Designing a nanobody against a terminase small subunit

The target was the terminase small subunit, or possibly one domain of it, from an Alphaproteobacteria bacterium.

Target sequence: MTDAAKNNQEIDQELDALATIIKRAERDLADDKMLTIGGLPERTQAVCAKVAEMPVEDGRQYTARLNALISELDTLGKNIASQQQDLLERLTKMDDENPAQNEPEQNGPGQT

Starting nanobody, 112 residues, numbered sequentially along the chain: EVQLVESGGGLVQAGGSLRLSCVASGIGANLNFAAWYRQPPGNERDWVATIMGSFKFYADSVKGRFTVSRDNAKNTLYLQMNSLEPEDTATYYCWDWDNPIWGQGTLVTVSS

Modelled complex:
């Protein structure tokens, strides 16, 4: 197996793995599970870097998969941020119904 | 159908700065996956920088000195080149990964 063929196999495997992880993350998000995308941007960036450094004729074969992956990752990130924002708004509503939780740290007789 | 036109090249003294532009036009033109390459006189075309969605990648020789960016509203790719050195002398080319075409290039000459 040539070094080029081994590199392509590694890229293919990583792209498949990332796509699978993103699909799972999207499902977990739809189920309101708290999630992080821990390492997904970094791994995606790493495989993109490998393709960017390839000769243009070799790298072109990955363009559609990379575009889809990056777009899905961007969408996932926005949906997580929106979920976090919705949670924050719900917590703020609960704080408005219970205003004592917004008091300063001076919540005692002694302040040092 | 997609055309790329580079501009902004010229003669600049070492240590100087220059900003290159690449305007994409035509049906389906976009620069979501795009790159800068350069061809020094008498040499092969070398990779400089790549933008893939929100990710940016740079050749080691230009890291910290060059910045790739994109203006989606103008369908324009930029290369901000700072701290220019004589070895940066080359014809600079825009490359569109989604529509695999080369522009005509813009010449940058860095004098010592």
């Amino acid at each position: 197996m040539t070094d080029a063929a081994k590199n392509n196999q590694e890229i293919d495997q990583e792209l498949d793995a990332l796509a699978t992880i993103i699909k799972r993350a999207e499902r977990d998000l739809a189920d309101d599970k708290m999630l992080t995308i821990g390492g997904l941007p970094e791994r995606t960036q790493a495989v993109c870097a490998k393709v960017a450094e390839m000769p243009v004729e070799d790298g072109r074969q990955y363009t559609a998969r990379l575009n889809a992956l990056i777009s899905e990752l961007d969408t996932l990130g926005k949906n997580i941020a929106s979920q976090q924002q919705d949670l924050l708004e719900r917590l703020t509503k609960m704080d408005d119904e219970n205003p004592a939780q917004n008091e300063p740290e001076q919540n005692g007789p002694g302040q040092t | 159908e997609v055309q790329l036109v580079e501009s902004g090249g010229g003669l600049v003294q070492a240590g100087g700065s220059l900003r290159l532009s690449c305007v994409a036009s035509g049906i389906g033109a976009n620069l979501n996956f795009a790159a800068w390459y350069r061809q020094p006189p008498g040499n092969e075309r070398d990779w400089v920088a790549t933008i893939m969605g929100s990710f940016k990648f740079y050749a080691d020789s230009v890291k910290g000195r060059f910045t790739v960016s994109r203006d989606n509203a103008k369908n324009t790719l930029y290369l901000q080149m700072n701290s220019l050195e004589p070895e940066d002398t080359a014809t600079y080319y825009c490359w569109d990964w989604d529509n695999p075409i080369w522009g005509q290039g813009t010449l940058v000459t860095v004098s010592s």

The site lay on the target's helices between P41 and D74. It mixed nonpolar residues, including C48, A52, V56, L66 and I70, with polar ones such as Q45, R60 and N67. All structures and binding outcomes here were computed rather than measured. Mutations always refer to the binder, and each design was built on, and compared with, the best design so far.

After F55W/P100R, the binder was predicted to hold the target far more loosely than the starting design did. F55 in CDR2 had packed against target T44, Q45, C48 and I70, and P100 in CDR3 against target R60. The variant had no reliable pose. Extra bulk at 55 or a positive charge beside R60 could have been responsible.

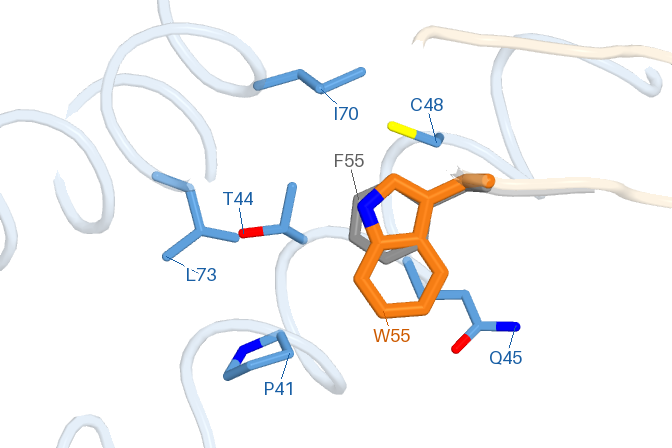
F55W overlaid on the earlier pose near target Q45, C48 and I70, with the old side chain gray, the new one orange and target residues blue. The close-ups each come from a single predicted structure, whose polar contacts are dashed; the text goes by what most predictions agree on, which may be fewer bonds.

Predicted binding under F33V/T50A/G53D/P100K was severely impaired. F33 in CDR1 had covered target T63, L66, N67 and I70, and T50 in CDR2 had touched target A52, while G53 had no stable contact. Two contacting side chains shrank and a positive charge again replaced P100, but without a dependable pose the cause remained open.

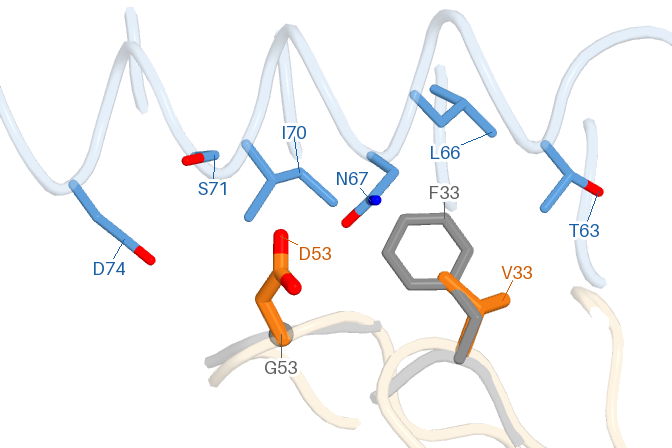
F33V and G53D overlaid on the earlier pose near target L66, N67, I70 and D74.

For the F57V variant, binding was expected to be stronger, and it became the best design so far. Valine at this CDR2 position kept the ring's contacts with target Q45, C48 and A49. Binder F55 also reached target L73, and the backbone of binder K56 hydrogen-bonded to Q45. The smaller side chain probably let the loop settle closer.

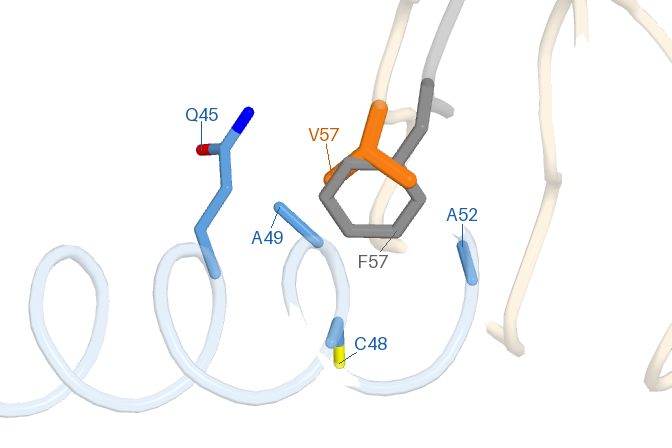
F57V beside target Q45, C48 and A49.

N32H/F33H/V57Y/D98T gave a large predicted loss of affinity. Binder residue 32 lost its hydrogen bond to target N67, H33 kept only target I70, and Y57 moved to target P41, while T98 merely grazed N67. The whole pose shifted, pulling framework Y37 off target V56 and framework W47 off target A52 and E53.

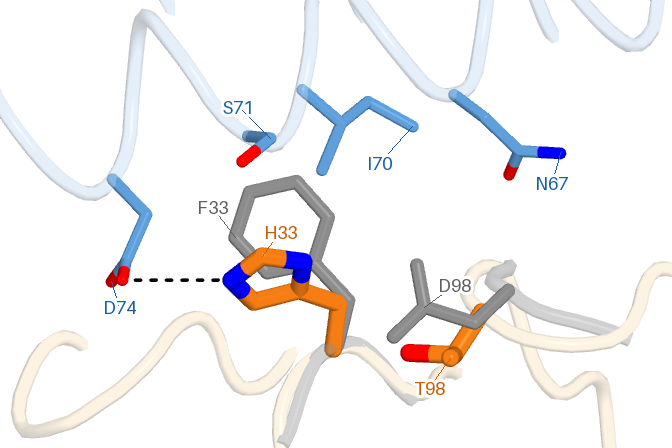
F33H and D98T near target N67 and I70, with the old binder overlaid on the new pose.

After M52E, the modelled hold on the target was much looser. M52 in CDR2 had lain against target C48, A52 and L66, and the variant could not be placed with confidence. Burying a carboxylate on such a nonpolar patch would cost hydration with little in return.

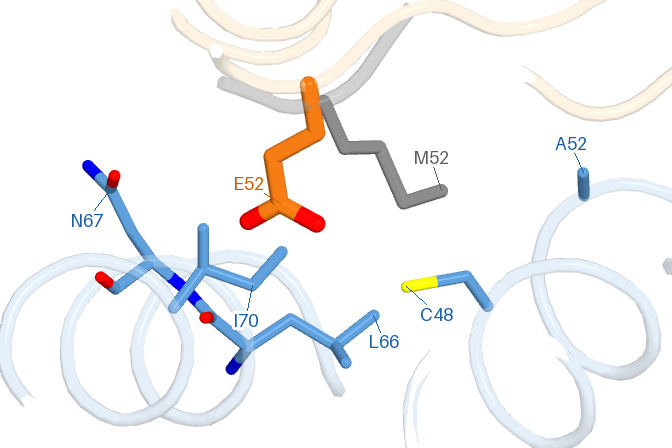
M52E overlaid on the earlier pose near target C48, A52 and L66.

Computed binding under T50F was badly impaired. Binder T50 had rested on target A52, and with phenylalanine no trustworthy pose emerged. The space there was probably too tight for a ring.

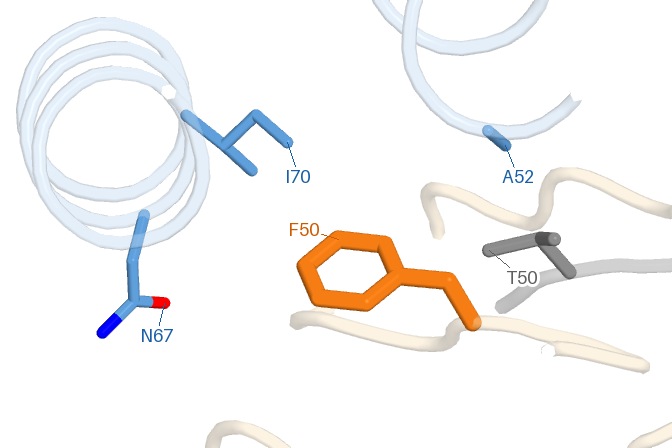
T50F near target A52, N67 and I70.

For P100G, the prediction was stronger binding, and the mutation was kept. Glycine hardly touched target R60, where proline had packed, but the backbones of binder W97 and D98 now hydrogen-bonded to R60, and D98 also bonded to target N67. Removing proline's constraint apparently let CDR3 present its polar groups better.

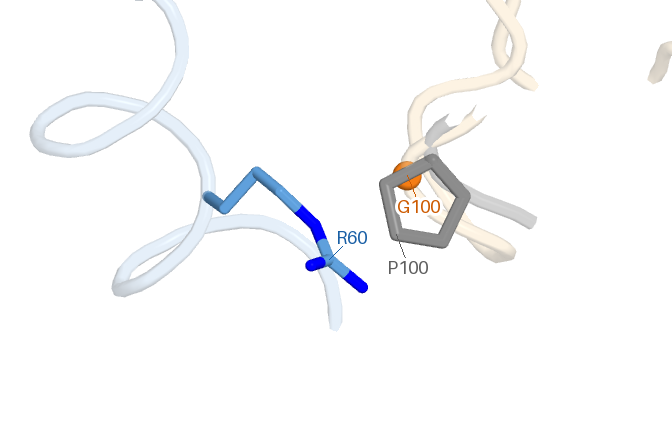
P100G beside target R60.

F55Y left predicted affinity about level and was not kept. Tyrosine retained the contacts with target P41, T44, Q45, C48 and I70 but missed L73, and binder D98 lost its bond to target N67. The added hydroxyl seemed tolerated but unrewarded.

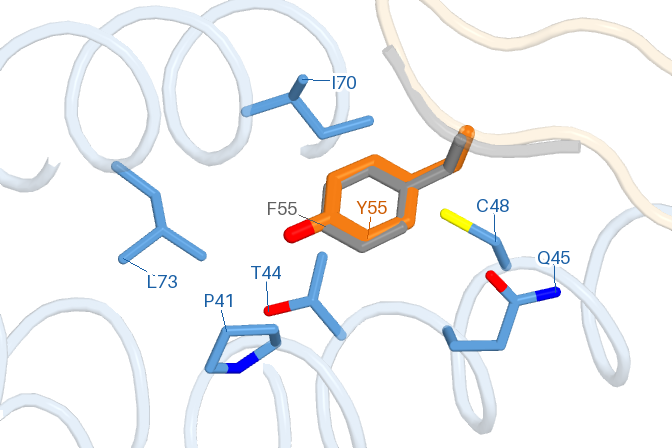
F55Y among target T44, Q45, C48, I70 and L73.

After S54R/K56I/V57F/D98G, the binder was predicted to hold on about as tightly as the best design so far, which stayed in place. In CDR2, R54 replaced a hydrogen bond to target D74 with a salt bridge and packed on target L73, while F57 matched valine's contacts. However, I56 lost the backbone bond to target Q45, and G98 lost the bonds to target R60 and N67. Gains and losses may have cancelled.

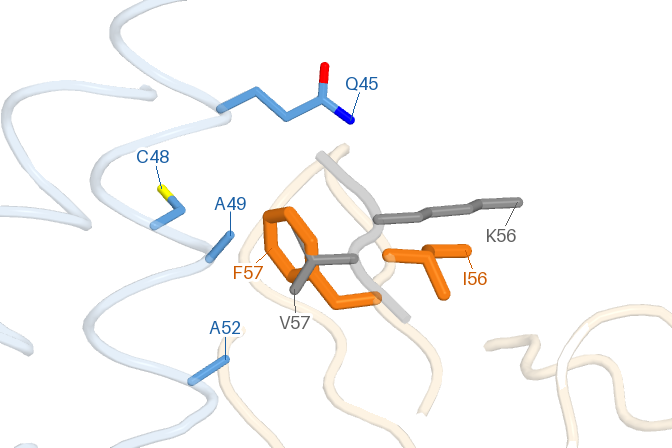
V57F and K56I near target Q45, C48 and A49.

Predicted binding under V57Y was greatly impaired. Tyrosine still touched target Q45, C48 and A49, but the backbone bond from binder K56 to Q45 vanished. That hardly explained so large a drop. Since phenylalanine had been accommodated here, the hydroxyl may have fitted poorly.

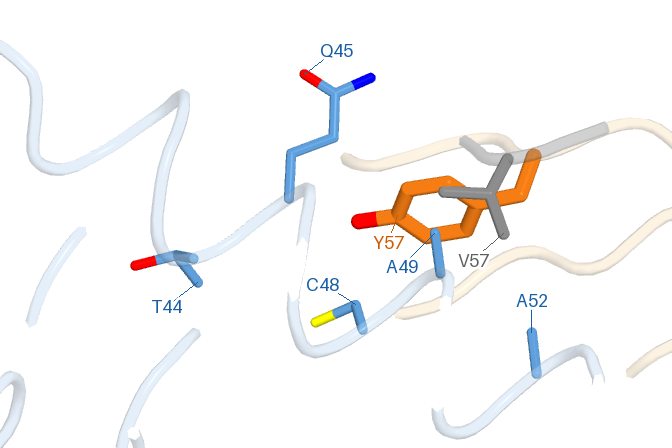
V57Y beside target Q45, C48 and A49.

For F33L/T50D/V57R/W97S, far weaker binding was expected, and no convincing pose was found. Binder residues 50 and 57 brought charges to a largely nonpolar surface, and residue 33 shrank beside target T63 and L66. CDR3 also lost the tryptophan that had spanned target V56, G59 and R60. No single mutation could be blamed.

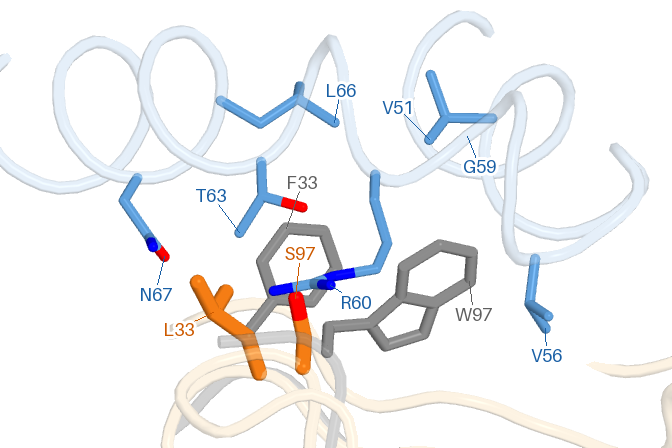
W97S and F33L overlaid on the earlier pose near target V56, R60, T63 and L66.

M52R/K56Q brought a predicted affinity gain and was carried forward. Methionine had packed on target C48, V51, A52 and L66. Arginine instead lay against target I70 and hydrogen-bonded to N67, including its backbone, while binder Q56 only brushed target Q45. Arginine's long stem and hydrogen-donating tip plausibly suited this mixed surface, although the pair was not separated here.

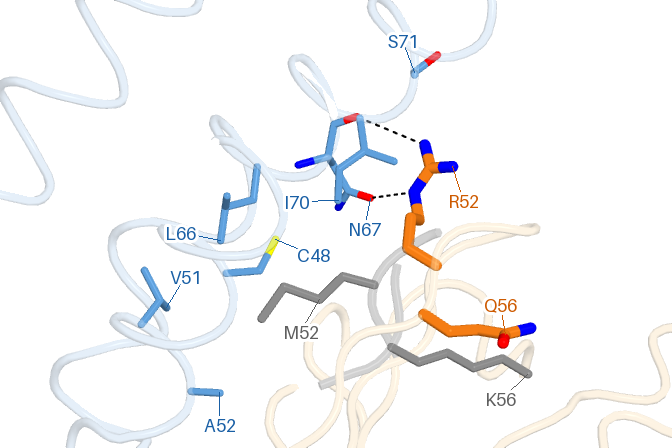
M52R and K56Q with target C48, L66, N67 and I70.

After N99R, the modelled hold was about as tight as before, and the mutation was set aside. Both side chains at this CDR3 position barely reached target R60. A new backbone bond from binder S54 to target D74 brought no evident benefit.

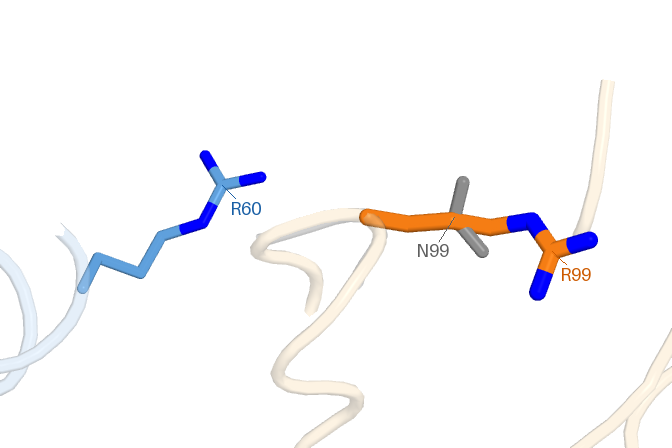
N99R near target R60.

Computed binding under S54K/N99S was sharply impaired, with no reliable pose. Binder S54 had only skimmed target D74, and binder N99 target R60. These marginal contacts did not explain the result, especially as arginine had been tolerated at 54 in another combination.

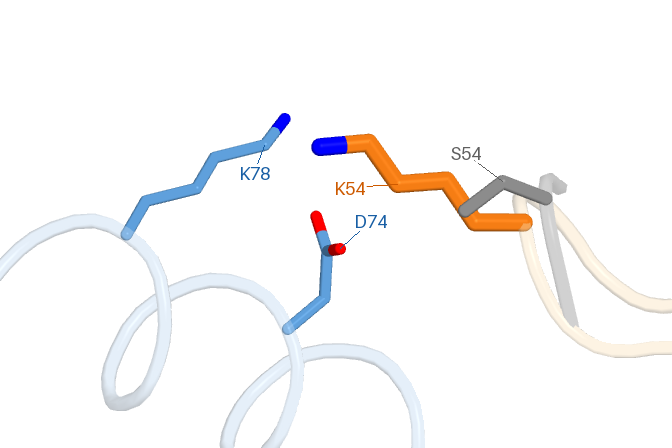
S54K overlaid on the earlier pose near target D74 and K78.

For L31I/F33L/A34M/N99R, stronger binding was expected, and all four were kept. In CDR1, residues 31 and 34 made no lasting target contact before or after, and L33 retained only target L66, giving up T63 and N67. R99 remained peripheral. Binder T50 and F55 gained packing on target C48, and binder R52 on N67. Reshaping CDR1 may have seated CDR2 better, since N99R alone had changed little.

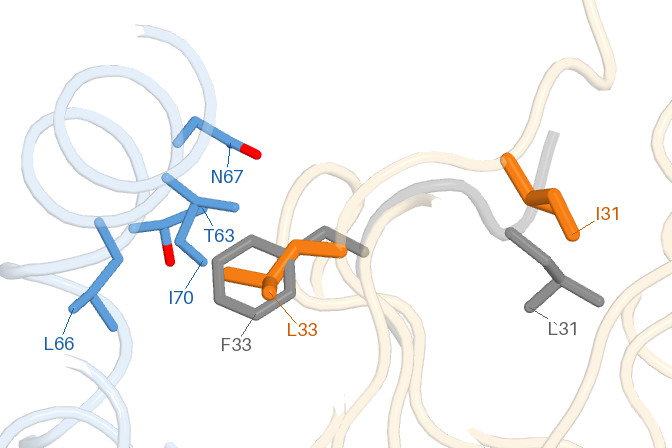
F33L and L31I near target T63, L66 and N67.

L33R/T50Y/V57D/W95I produced a large predicted loss and no credible pose. Charges replaced binder L33 on target L66 and binder V57 on target Q45 and C48. Residue 50 again carried a ring, and CDR3 lost W95, which had covered target V56 and R60. Any of these could have disrupted the fit.

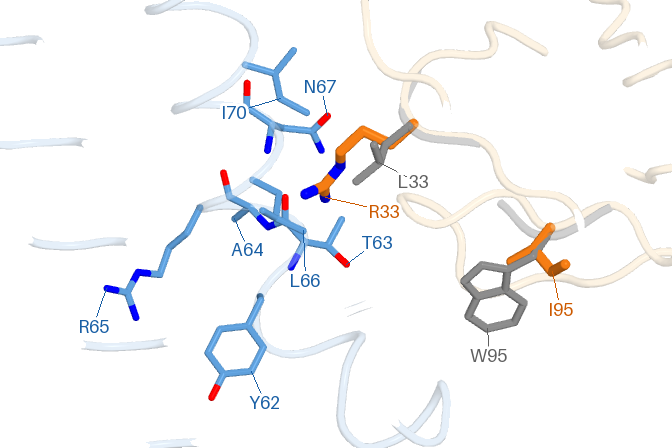
L33R and W95I overlaid on the earlier pose near target T63, L66 and N67.

After R52M, the binder was predicted to hold on far more loosely. Methionine returned to target C48 and L66, abandoning the hydrogen bond to N67 and the packing on N67 and I70. Binder L33 slid off L66, and binder Y37 lost its bond to the backbone of target A52. This single reversal isolated arginine's value in this background.

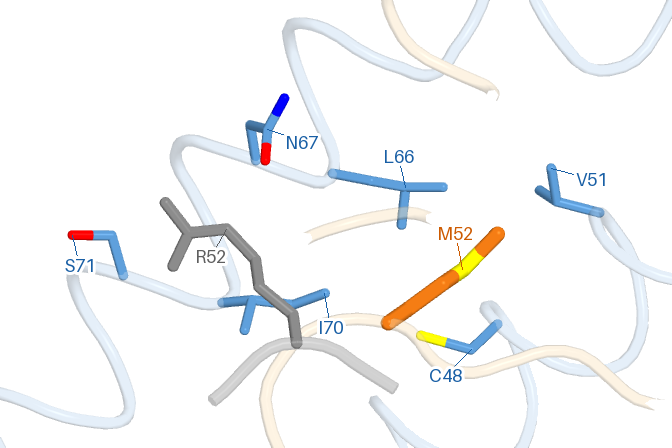
R52M among target C48, L66, N67 and I70.

The best design overall carried L31I/F33L/A34M/M52R/K56Q/F57V/N99R/P100G. It had a confidently modelled interface and was predicted to bind far better than the start.

Final sequence: EVQLVESGGGLVQAGGSLRLSCVASGIGANINLMAWYRQPPGNERDWVATIRGSFQVYADSVKGRFTVSRDNAKNTLYLQMNSLEPEDTATYYCWDWDRGIWGQGTLVTVSS

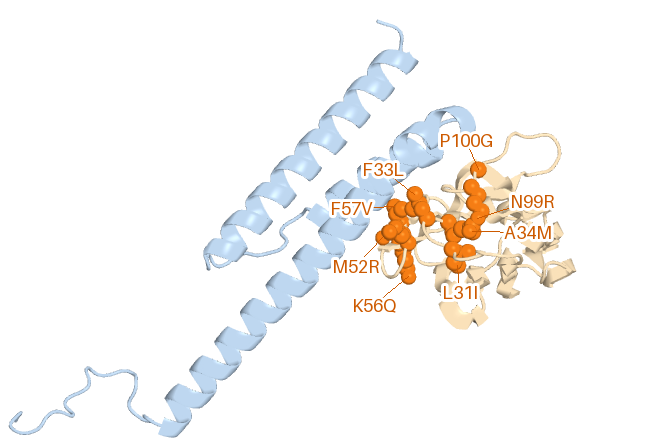
The final complex, with the target pale blue, the binder pale orange and side chains that differ from the start as orange spheres.

The predictions favored nonpolar packing supported by hydrogen bonds. At binder 52 they preferred arginine, reaching target N67 and I70, over methionine or glutamate. Around target Q45 and C48 they favored phenylalanine or tyrosine at 55 and compact valine at 57, with threonine at 50 and leucine at 33 covering target C48 and L66 respectively. Flexible glycine at 100 accompanied hydrogen bonds from the backbones of binder W97 and D98 to target R60. Binder Y37, W47, W95, W97 and W102 supplied aromatic cover from target A49 to R60, although none was tested alone.

The clearest things to avoid, by these predictions, were glutamate at binder 52, a ring at 50 and tyrosine at 57. Charges at 33, 50, 57 or 100, and replacements for W95 or W97, also appeared only in much weaker designs, but always alongside other mutations, so those warnings were less certain.